# Editing a minibinder against a Bacillales NUDIX hydrolase

The target is a NUDIX hydrolase from Bacillales.

Target sequence: MERVDVVYALIYDDTNGKILMVGNKRENGSEWSLPGGARESGETLEQAVIRETFEETGLTVKIENLFAINEKFFPRAHAVIFTFVARIVGGEISIQDQNEITNISWINIKEAEKIMFYFPNGVQNLLKKGLVAPYYFQTK

Starting binder: MLKIKDVKNFQLGKFELAIANYKNGKGFFLFIDADKDGKIDYAAFIPNKKSKKSEEKIKKRKEKALEFVKKHAESTKEVDELEEILKKLEK

A model of the two together, with the target as the first chain:
């Protein structure tokens, strides 16, 4: 069973109550998720989430903090999933690879919670309570 | 898929930079930690020169990175060093 690190960017527009999400191309349509993907060898988690967000949306983000860590066993992989709160610092929304991404949209947080049903007590509640942790790369 | 290779790190006074090649010739990511607190404070993708259109994008993104460093720098040395690094990455 192979360990896989997965990163996601939670980009929340508090003013309008929306989260940026991407439609992933699937055999029978598209599937919504946060921007993100697998960390590659040689990347920090922060570098991976910035890269994946750019690849999927054309946006450059800065990581604010760690939002959540969850684990999932798949038949051939042990995924450890790191979701970061992120803020847009540059770029313009554009689909970089139409073979993989069908859409990019700001999704109302209540609808986003239905998509991300696996967060305990819901995404909105977690954001409101401020239950977040610092992230940093250890330099010392 | 995507591979990051040849990540290069630079120390510019209080700044820490990382430069990572993207898709073997598509361009590079520039990551800047402005105070060595272990968080990236600024990031940009700099595409490789392929046209006049990409040339303008490269110029604009380099200028924004220099503006970020200038705004947070304690001297002109850090700005000059970043300019030299960005110059050497041109093709």
């Amino acid at each position: 069973m192979e360990r896989v690190d997965v990163v996601y960017a939670l980009i929340y527009d508090d003013t309008n109550g929306k989260i940026l999400m991407v439609g992933n191309k699937r055999e029978n349509g598209s599937e919504w998720s946060l921007p993100g993907g697998a960390r590659e060898s040689g990347e920090t988690l922060e570098q991976a989430v910035i890269r994946e967000t750019f690849e999927e949306t054309g946006l450059t983000v800065k990581i604010e903090n760690l939002f959540a860590i969850n684990e999932k066993f798949f038949p051939r992989a042990h995924a450890v999933i790191f979701t970061f709160v992120a803020r847009i610092v540059g770029g313009e929304i554009s689909i970089q690879d139409q073979n993989e991404i069908t859409n990019i949209s700001w999704i109302n947080i209540k609808e986003a919670e239905k998509i991300m049903f696996y967060f305990p007590n819901g995404v909105q509640n977690l954001l409101k309570k401020g239950l977040v942790a610092p992230y940093y790369f250890q330099t010392k | 898929m995507l591979k990051i290779k040849d990540v290069k790190n630079f120390q510019l006074g209080k700044f820490e930079l990382a430069i990572a090649n993207y898709k073997n010739g598509k361009g590079f990511f520039l990551f800047i930690d402005a105070d060595k607190d272990g968080k990236i404070d600024y990031a940009a993708f700099i595409p490789n020169k392929k046209s006049k259109k990409s040339e303008e994008k490269i110029k604009k993104r380099k200028e924004k990175a220099l503006e970020f460093v200038k705004k947070h720098a304690e001297s002109t040395k850090e700005v000059d060093e970043l300019e030299e690094i960005l110059k050497k990455l041109e093709k």

All structures here are computed, so every effect on binding is a prediction rather than a measurement.

## E16R

E16 lies on the binder's second strand. The starting design has no reliable modelled placement, so this glutamate has no assignable contacts. Binding by the E16R variant is predicted to surpass that of the start.

The binder now settles on the target, with R16 against target F137 and T139. Arginine's long chain and flat guanidinium group probably suit the aromatic ring better than a carboxylate does. This becomes the best design so far.

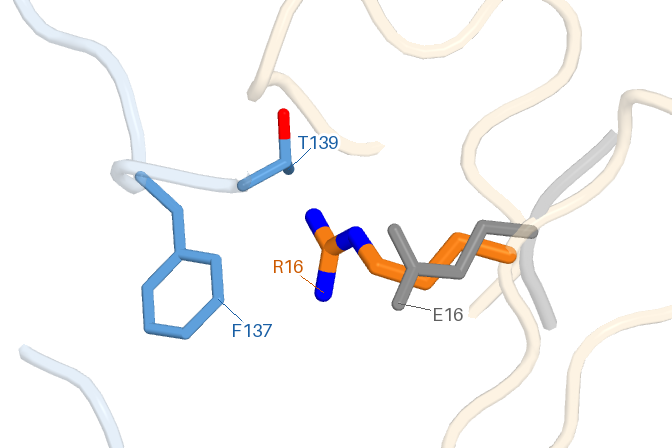
E16R beside target F137 and T139, with the old side chain in gray, the new one in orange and target residues in blue. Throughout, dashed lines are the polar contacts of just the one model drawn; only those that persist from model to model count as bonds in the text.

## P47K

Binder P47, on the fourth strand, makes no consistent contact with the target. P47K: a worse binder, by prediction.

The complex loses its defined arrangement. No direct contact explains this, though proline may help shape the end of the strand. P47 stays.

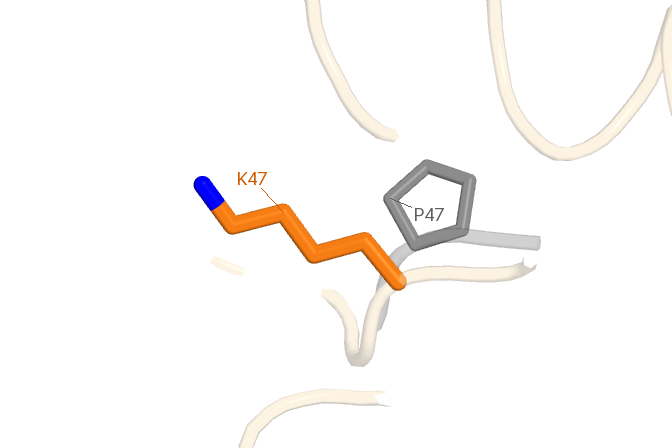
P47K, with no target residue near enough to be drawn.

## L2Y, Y22S and I40L

Binder L2, in the N-terminal loop, rests on target R51 and E55 and hydrogen-bonds to E55 through its backbone. Y22, on the second strand, also meets R51. Loop residue I40 lies against target E46, Q47 and I50, with a backbone hydrogen bond to E46. If the binder undergoes these three edits, its complex is expected to form far less readily.

No convincing placement remains. Serine removes a broad ring and leucine moves the branch point of a contacting side chain, but the individual effects cannot be separated. The edits are dropped.

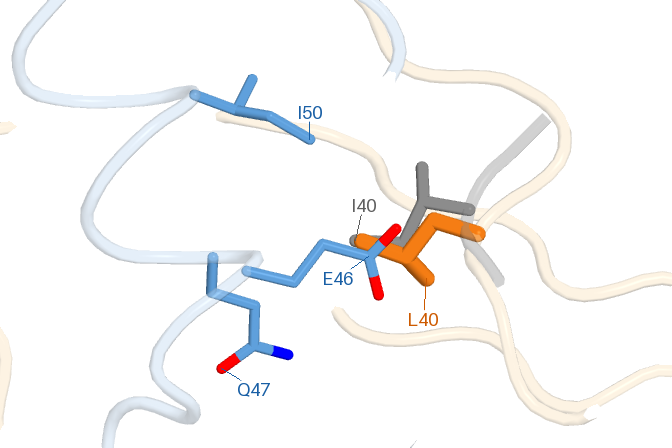
I40L with target E46, Q47 and I50.

## K3R, F29H and A43E

Binder K3, in the N-terminal loop, grazes target E40. F29, on the third strand, lies against target R51 and F54, while A43, on the fourth, lightly meets target I50 and T60. Binding by this variant is predicted to trail far behind that of the best design so far.

The binder has no dependable position. A polar ring beside F54 and a larger, charged group beside I50 could each disturb a hydrophobic patch, although neither is tested alone. None of the edits is kept.

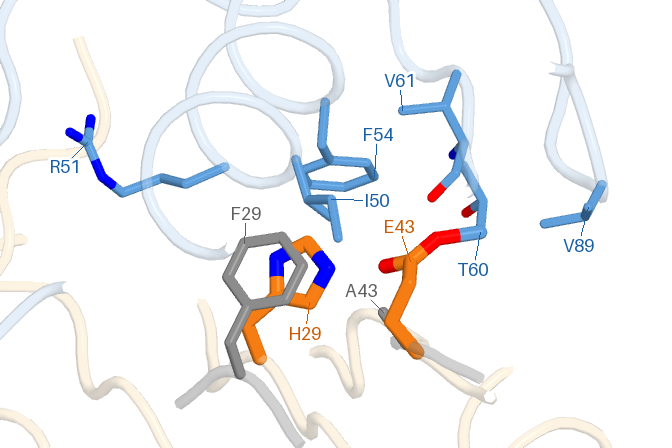
A43E and F29H near target I50, R51, F54 and T60.

## I4R, F31I and I40Y

Binder I4, in the N-terminal loop, contacts target E40 and E43. F31, on the third strand, covers target Q47 and I50, which binder I40 also touches. I4R with F31I and I40Y: a much worse predicted binder.

The model cannot place this variant with confidence. Shrinking one side chain and enlarging another on the same target helix may spoil the fit, and I4R may contribute too. All three are discarded.

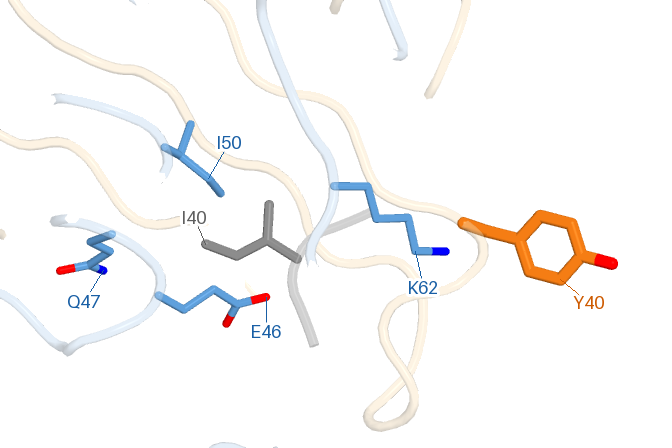
I40Y laid onto the earlier design's pose, with target E46, Q47, I50 and K62.

## L2K and N24D

Binder L2 sits against target R51 and E55, while binder N24, in a loop, has no lasting target contact. With L2K and N24D, the complex is predicted to form more readily.

K2 only brushes target E40, and D24 still has no consistent partner. The gains appear elsewhere: binder I4 adds a backbone hydrogen bond to target E40 and a contact with R51, and binder Y22 hydrogen-bonds to target E55. The N-terminal loop seems to find a better seat, though neither edit can take sole credit. Both are carried forward.

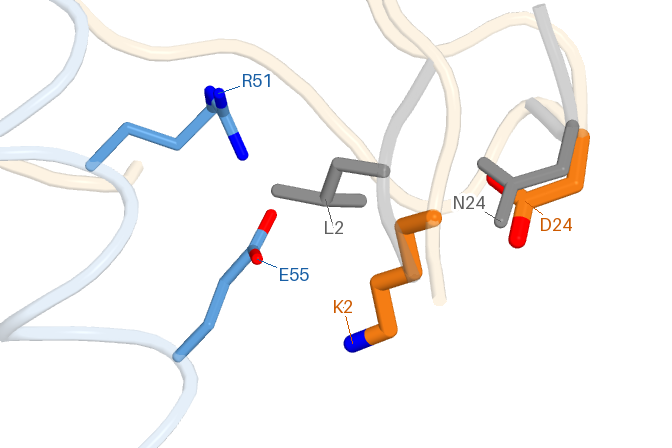
L2K and N24D, with target R51 and E55.

## F45Y

Binder F45, on the fourth strand, leans on target F54. Binding by the F45Y variant is predicted to exceed that of the best design so far.

Tyrosine keeps the F54 contact, and binder K39 gains a hydrogen bond to the backbone of target I63. A polar tip may suit this position, but the hydroxyl has no identified partner, so the cause is uncertain. Y45 is adopted.

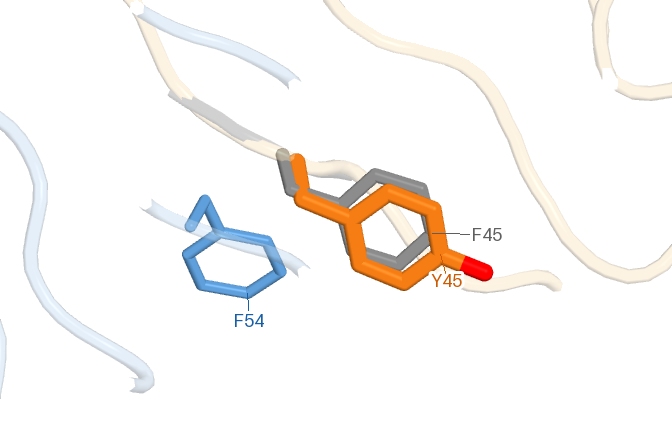
F45Y beside target F54.

## M1R, F31N and G38Q

Binder M1 skims target E40, and F31 covers target Q47 and I50. In a binder loop, G38 makes a backbone-to-backbone hydrogen bond with target F137. The three edits together: a far worse binder, as modelled.

The binder shifts. R1 forms salt bridges with target E52 and E56 and hydrogen bonds with target N24 and E100. However, N31 scarcely reaches Q47 and I50, Q38 loses the F137 bond, and binder K3 and I4 lose their polar contacts. The new salt bridges apparently cannot offset the loss of an aromatic ring and a glycine that may let the loop approach closely. The edits are rejected.

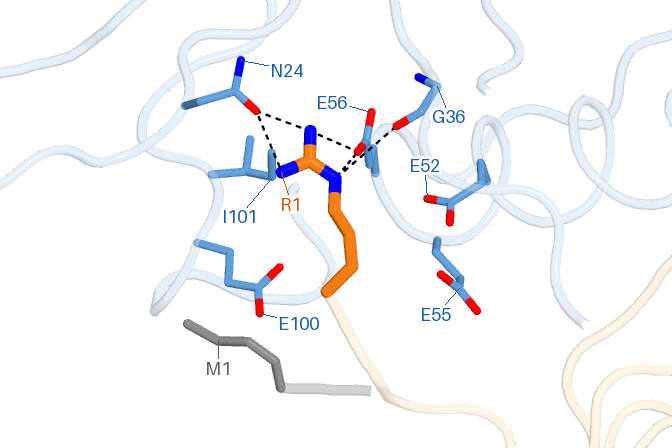
M1R with the old binder laid onto the new pose, near target N24, E52, E56 and E100.

## F29L and K39M

Binder F29 spans target R51 and F54. Loop residue K39 hydrogen-bonds to the backbone of target I63 and E64 and lies along target Y135. If the binder takes both edits, its complex is expected to form much less readily.

L29 keeps R51 but loses F54. M39 still touches I63, E64 and Y135, but has no amino group to donate hydrogen bonds. Either loss could explain the decline, and an added contact between binder K2 and target E40 does not rescue it. F29 and K39 stay.

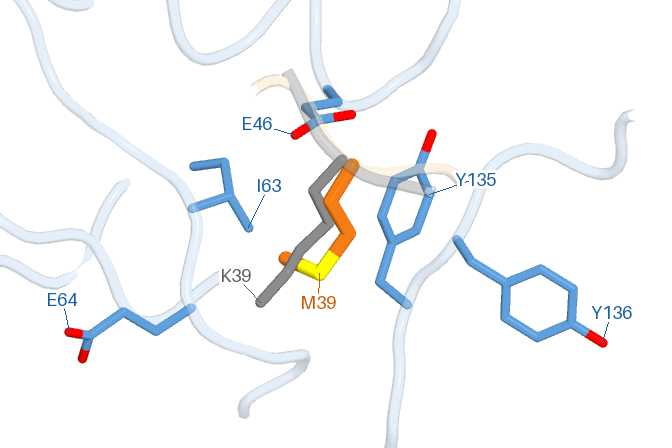
K39M with target I63, E64 and Y135.

## K2I, R16E and I40R

Binder K2 lightly touches target E40, R16 rests on target F137 and T139, and binder I40 sits against target E46, Q47 and I50. Predicted binding by this variant falls far short of that of the best design so far.

The binder no longer settles in one place. R16E undoes the edit that first gave a defined complex, and I40R puts a long, charged chain beside I50. Both are plausible causes, and K2I cannot be judged separately. Nothing is retained.

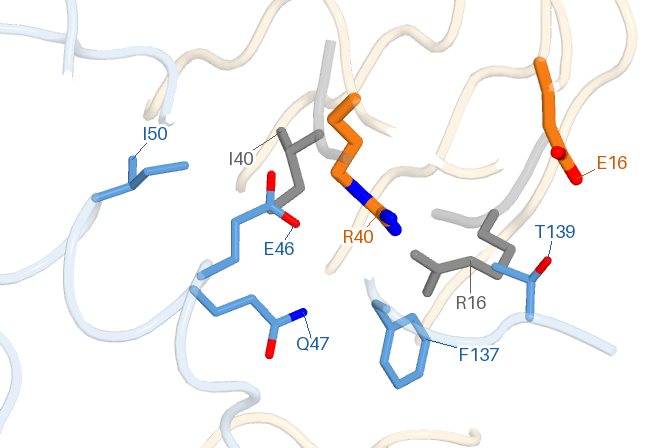
I40R and R16E, with target E46, Q47, I50, F137 and T139.

## I40H

Here binder I40, which contacts target E46, Q47 and I50, changes alone. I40H: a far worse binder in the prediction.

This one edit is enough to erase a reliable placement. Leucine, tyrosine and arginine here also appear only in variants that fare badly, though always alongside other edits. The site probably needs isoleucine's branched shape as well as its hydrophobicity. I40 stays.

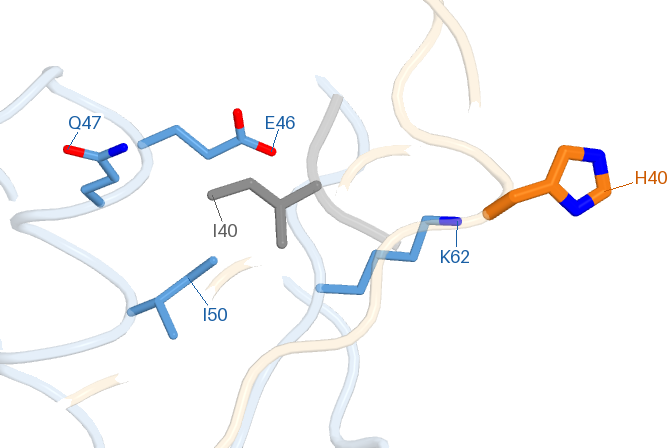
I40H laid onto the earlier design's pose, with target E46, Q47, I50 and K62.

## R16Q, F31H and D35L

Binder R16 contacts target F137 and T139, F31 contacts target Q47 and I50, and loop residue D35 just reaches target T139. With these edits, the complex is predicted to form far less readily.

The binder moves. Q16 and L35 have no stable contacts, H31 keeps only I50, and binder K3 and I4 lose their polar links. New bonds arise, including binder N9 to target Q47 and binder D33 to target K62, but do not compensate. Weakening the contacts at both 16 and 31 is a likely cause. The variant is set aside.

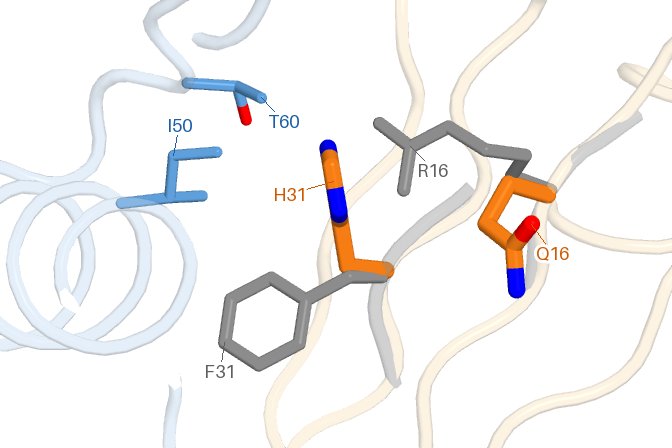
F31H and R16Q with the old binder laid onto the new pose, near target I50 and T60.

## A18S, D41E and A43K

Binder A18, on the second strand, grazes target Q47. On the fourth strand, binder D41 forms a salt bridge with target K62, and A43 lightly meets target I50 and T60. Binding by this variant is expected to lag far behind that of the best design so far.

The modelled placement becomes unreliable. Glutamate keeps the charge at 41 but changes its reach, while lysine at 43, like glutamate earlier, may crowd a space suited to alanine. These effects are not isolated, and the edits are dropped.

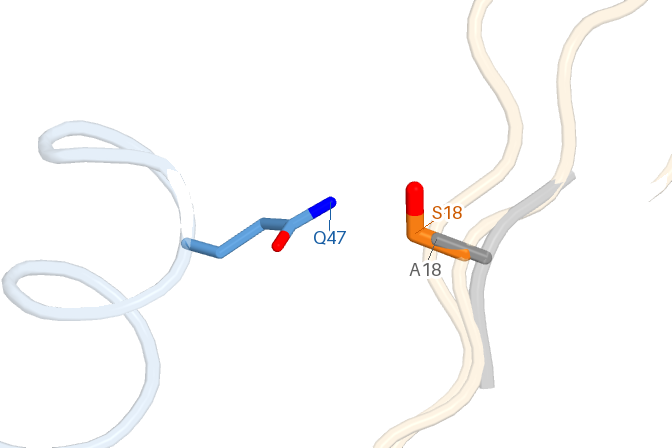
A18S laid onto the earlier design's pose, beside target Q47.

## K3E

In the best design so far, binder K3 forms a salt bridge with target E55 and a backbone hydrogen bond to target E40. K3E: a worse predicted binder.

E3 retains only a glancing contact with E40, and binder K39 loses its bond to target I63. A negative charge among the target's glutamates probably pushes the loop away. K3 stays.

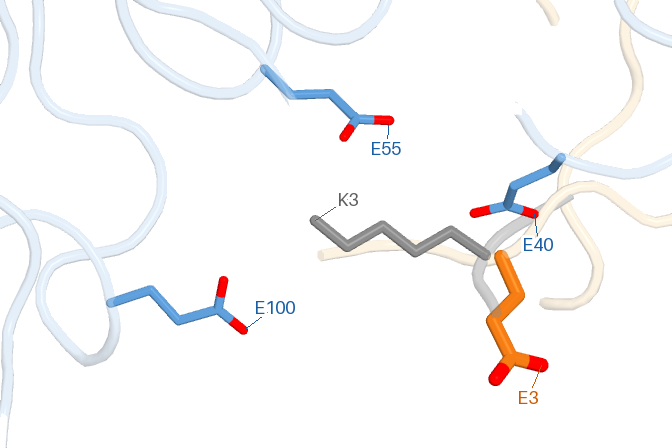
K3E among target E40, E55 and E100.

## D35Y

Binder D35 sits in a loop, only just within reach of target T139. If the binder undergoes D35Y, its complex is predicted to form about as readily.

Tyrosine makes fuller contact with T139, but extra surface at this apparently peripheral spot seems to add little. D35 is retained.

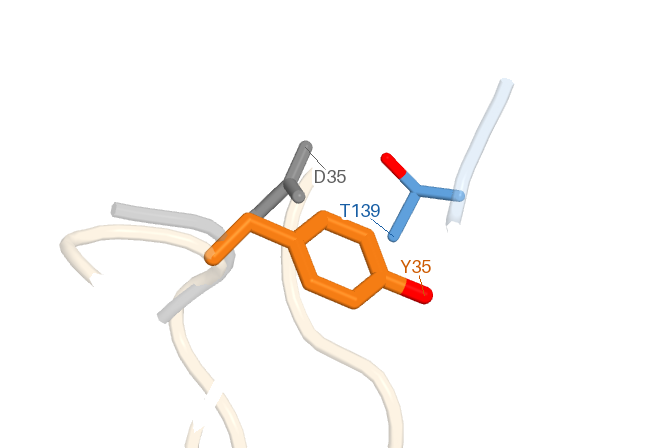
D35Y beside target T139.

## K36G, Y45Q and K57E

Binder Y45 lies against target F54. Neither K36, in a binder loop, nor K57, in the binder's first helix, touches the target consistently. Binding by this variant is predicted to surpass that of the best design so far.

Q45 keeps the F54 contact, so a ring is not required there. G36 brushes target T139, and E57 has no regular partner. Binder K3 and I4 lose their backbone bonds to target E40, and K3 loses its salt bridge to E55, so those links appear dispensable. The contacts do not explain the gain, and no single edit can be credited. All three are kept.

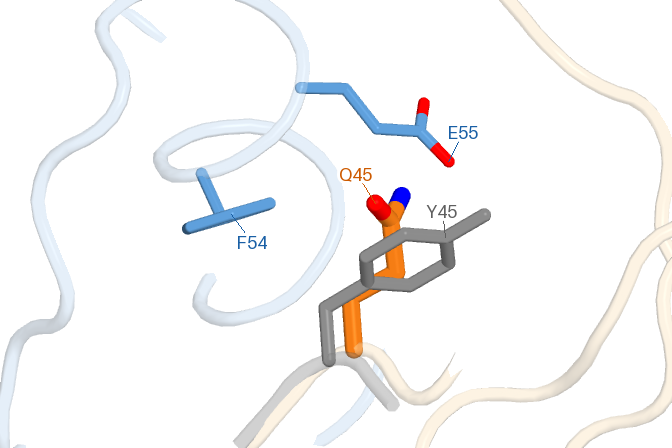
Y45Q with target F54 and E55.

## The resulting design

The best design overall carries L2K, E16R, N24D, K36G, F45Q and K57E relative to the start. It is predicted to bind far better, with a confidently modelled interface.

Final binder: MKKIKDVKNFQLGKFRLAIANYKDGKGFFLFIDADGDGKIDYAAQIPNKKSKKSEEEIKKRKEKALEFVKKHAESTKEVDELEEILKKLEK

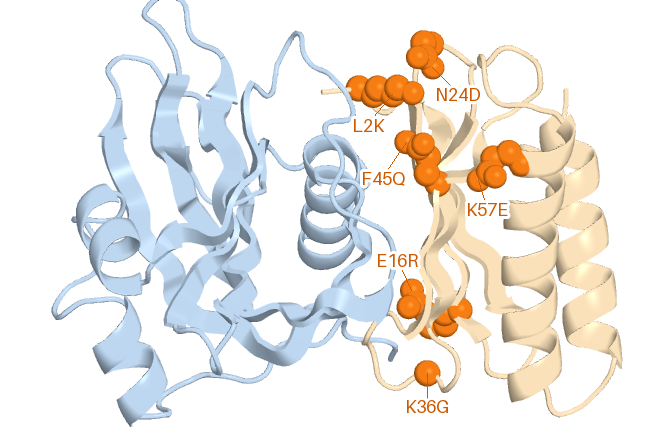
The whole final complex, with the target in pale blue, the binder in pale orange and side chains that differ from the start as orange spheres.

## What the predictions favor for this target

The predictions favor a hydrophobic face against the target helix bearing E46, Q47, I50, R51 and F54. Binder I40 is the clearest requirement. Phenylalanines at 29 and 31 and a small residue at 43 also look preferable, though that evidence comes from combined edits. Position 45 can meet F54 with a polar-ended side chain such as tyrosine or glutamine.

Beside this patch, the favored binder has arginine at 16 against target F137 and T139, and glycine at 38 bonding to the F137 backbone. It keeps lysine at 39 to donate hydrogen bonds to the backbone of target I63 and E64, and aspartate at 41 to pair with target K62. Binder Y22 hydrogen-bonds to target E55, while binder M1, I4 and V7 rest on a largely acidic surface that includes target E40, E43, E52 and E56.

The predictions argue against acidic residues at binder positions 3 and 16, against replacing P47 with lysine, and against trading the central hydrophobic contacts for polar ones. Added bulk at 35 brings no predicted gain, and new salt bridges do not make up for a disturbed center.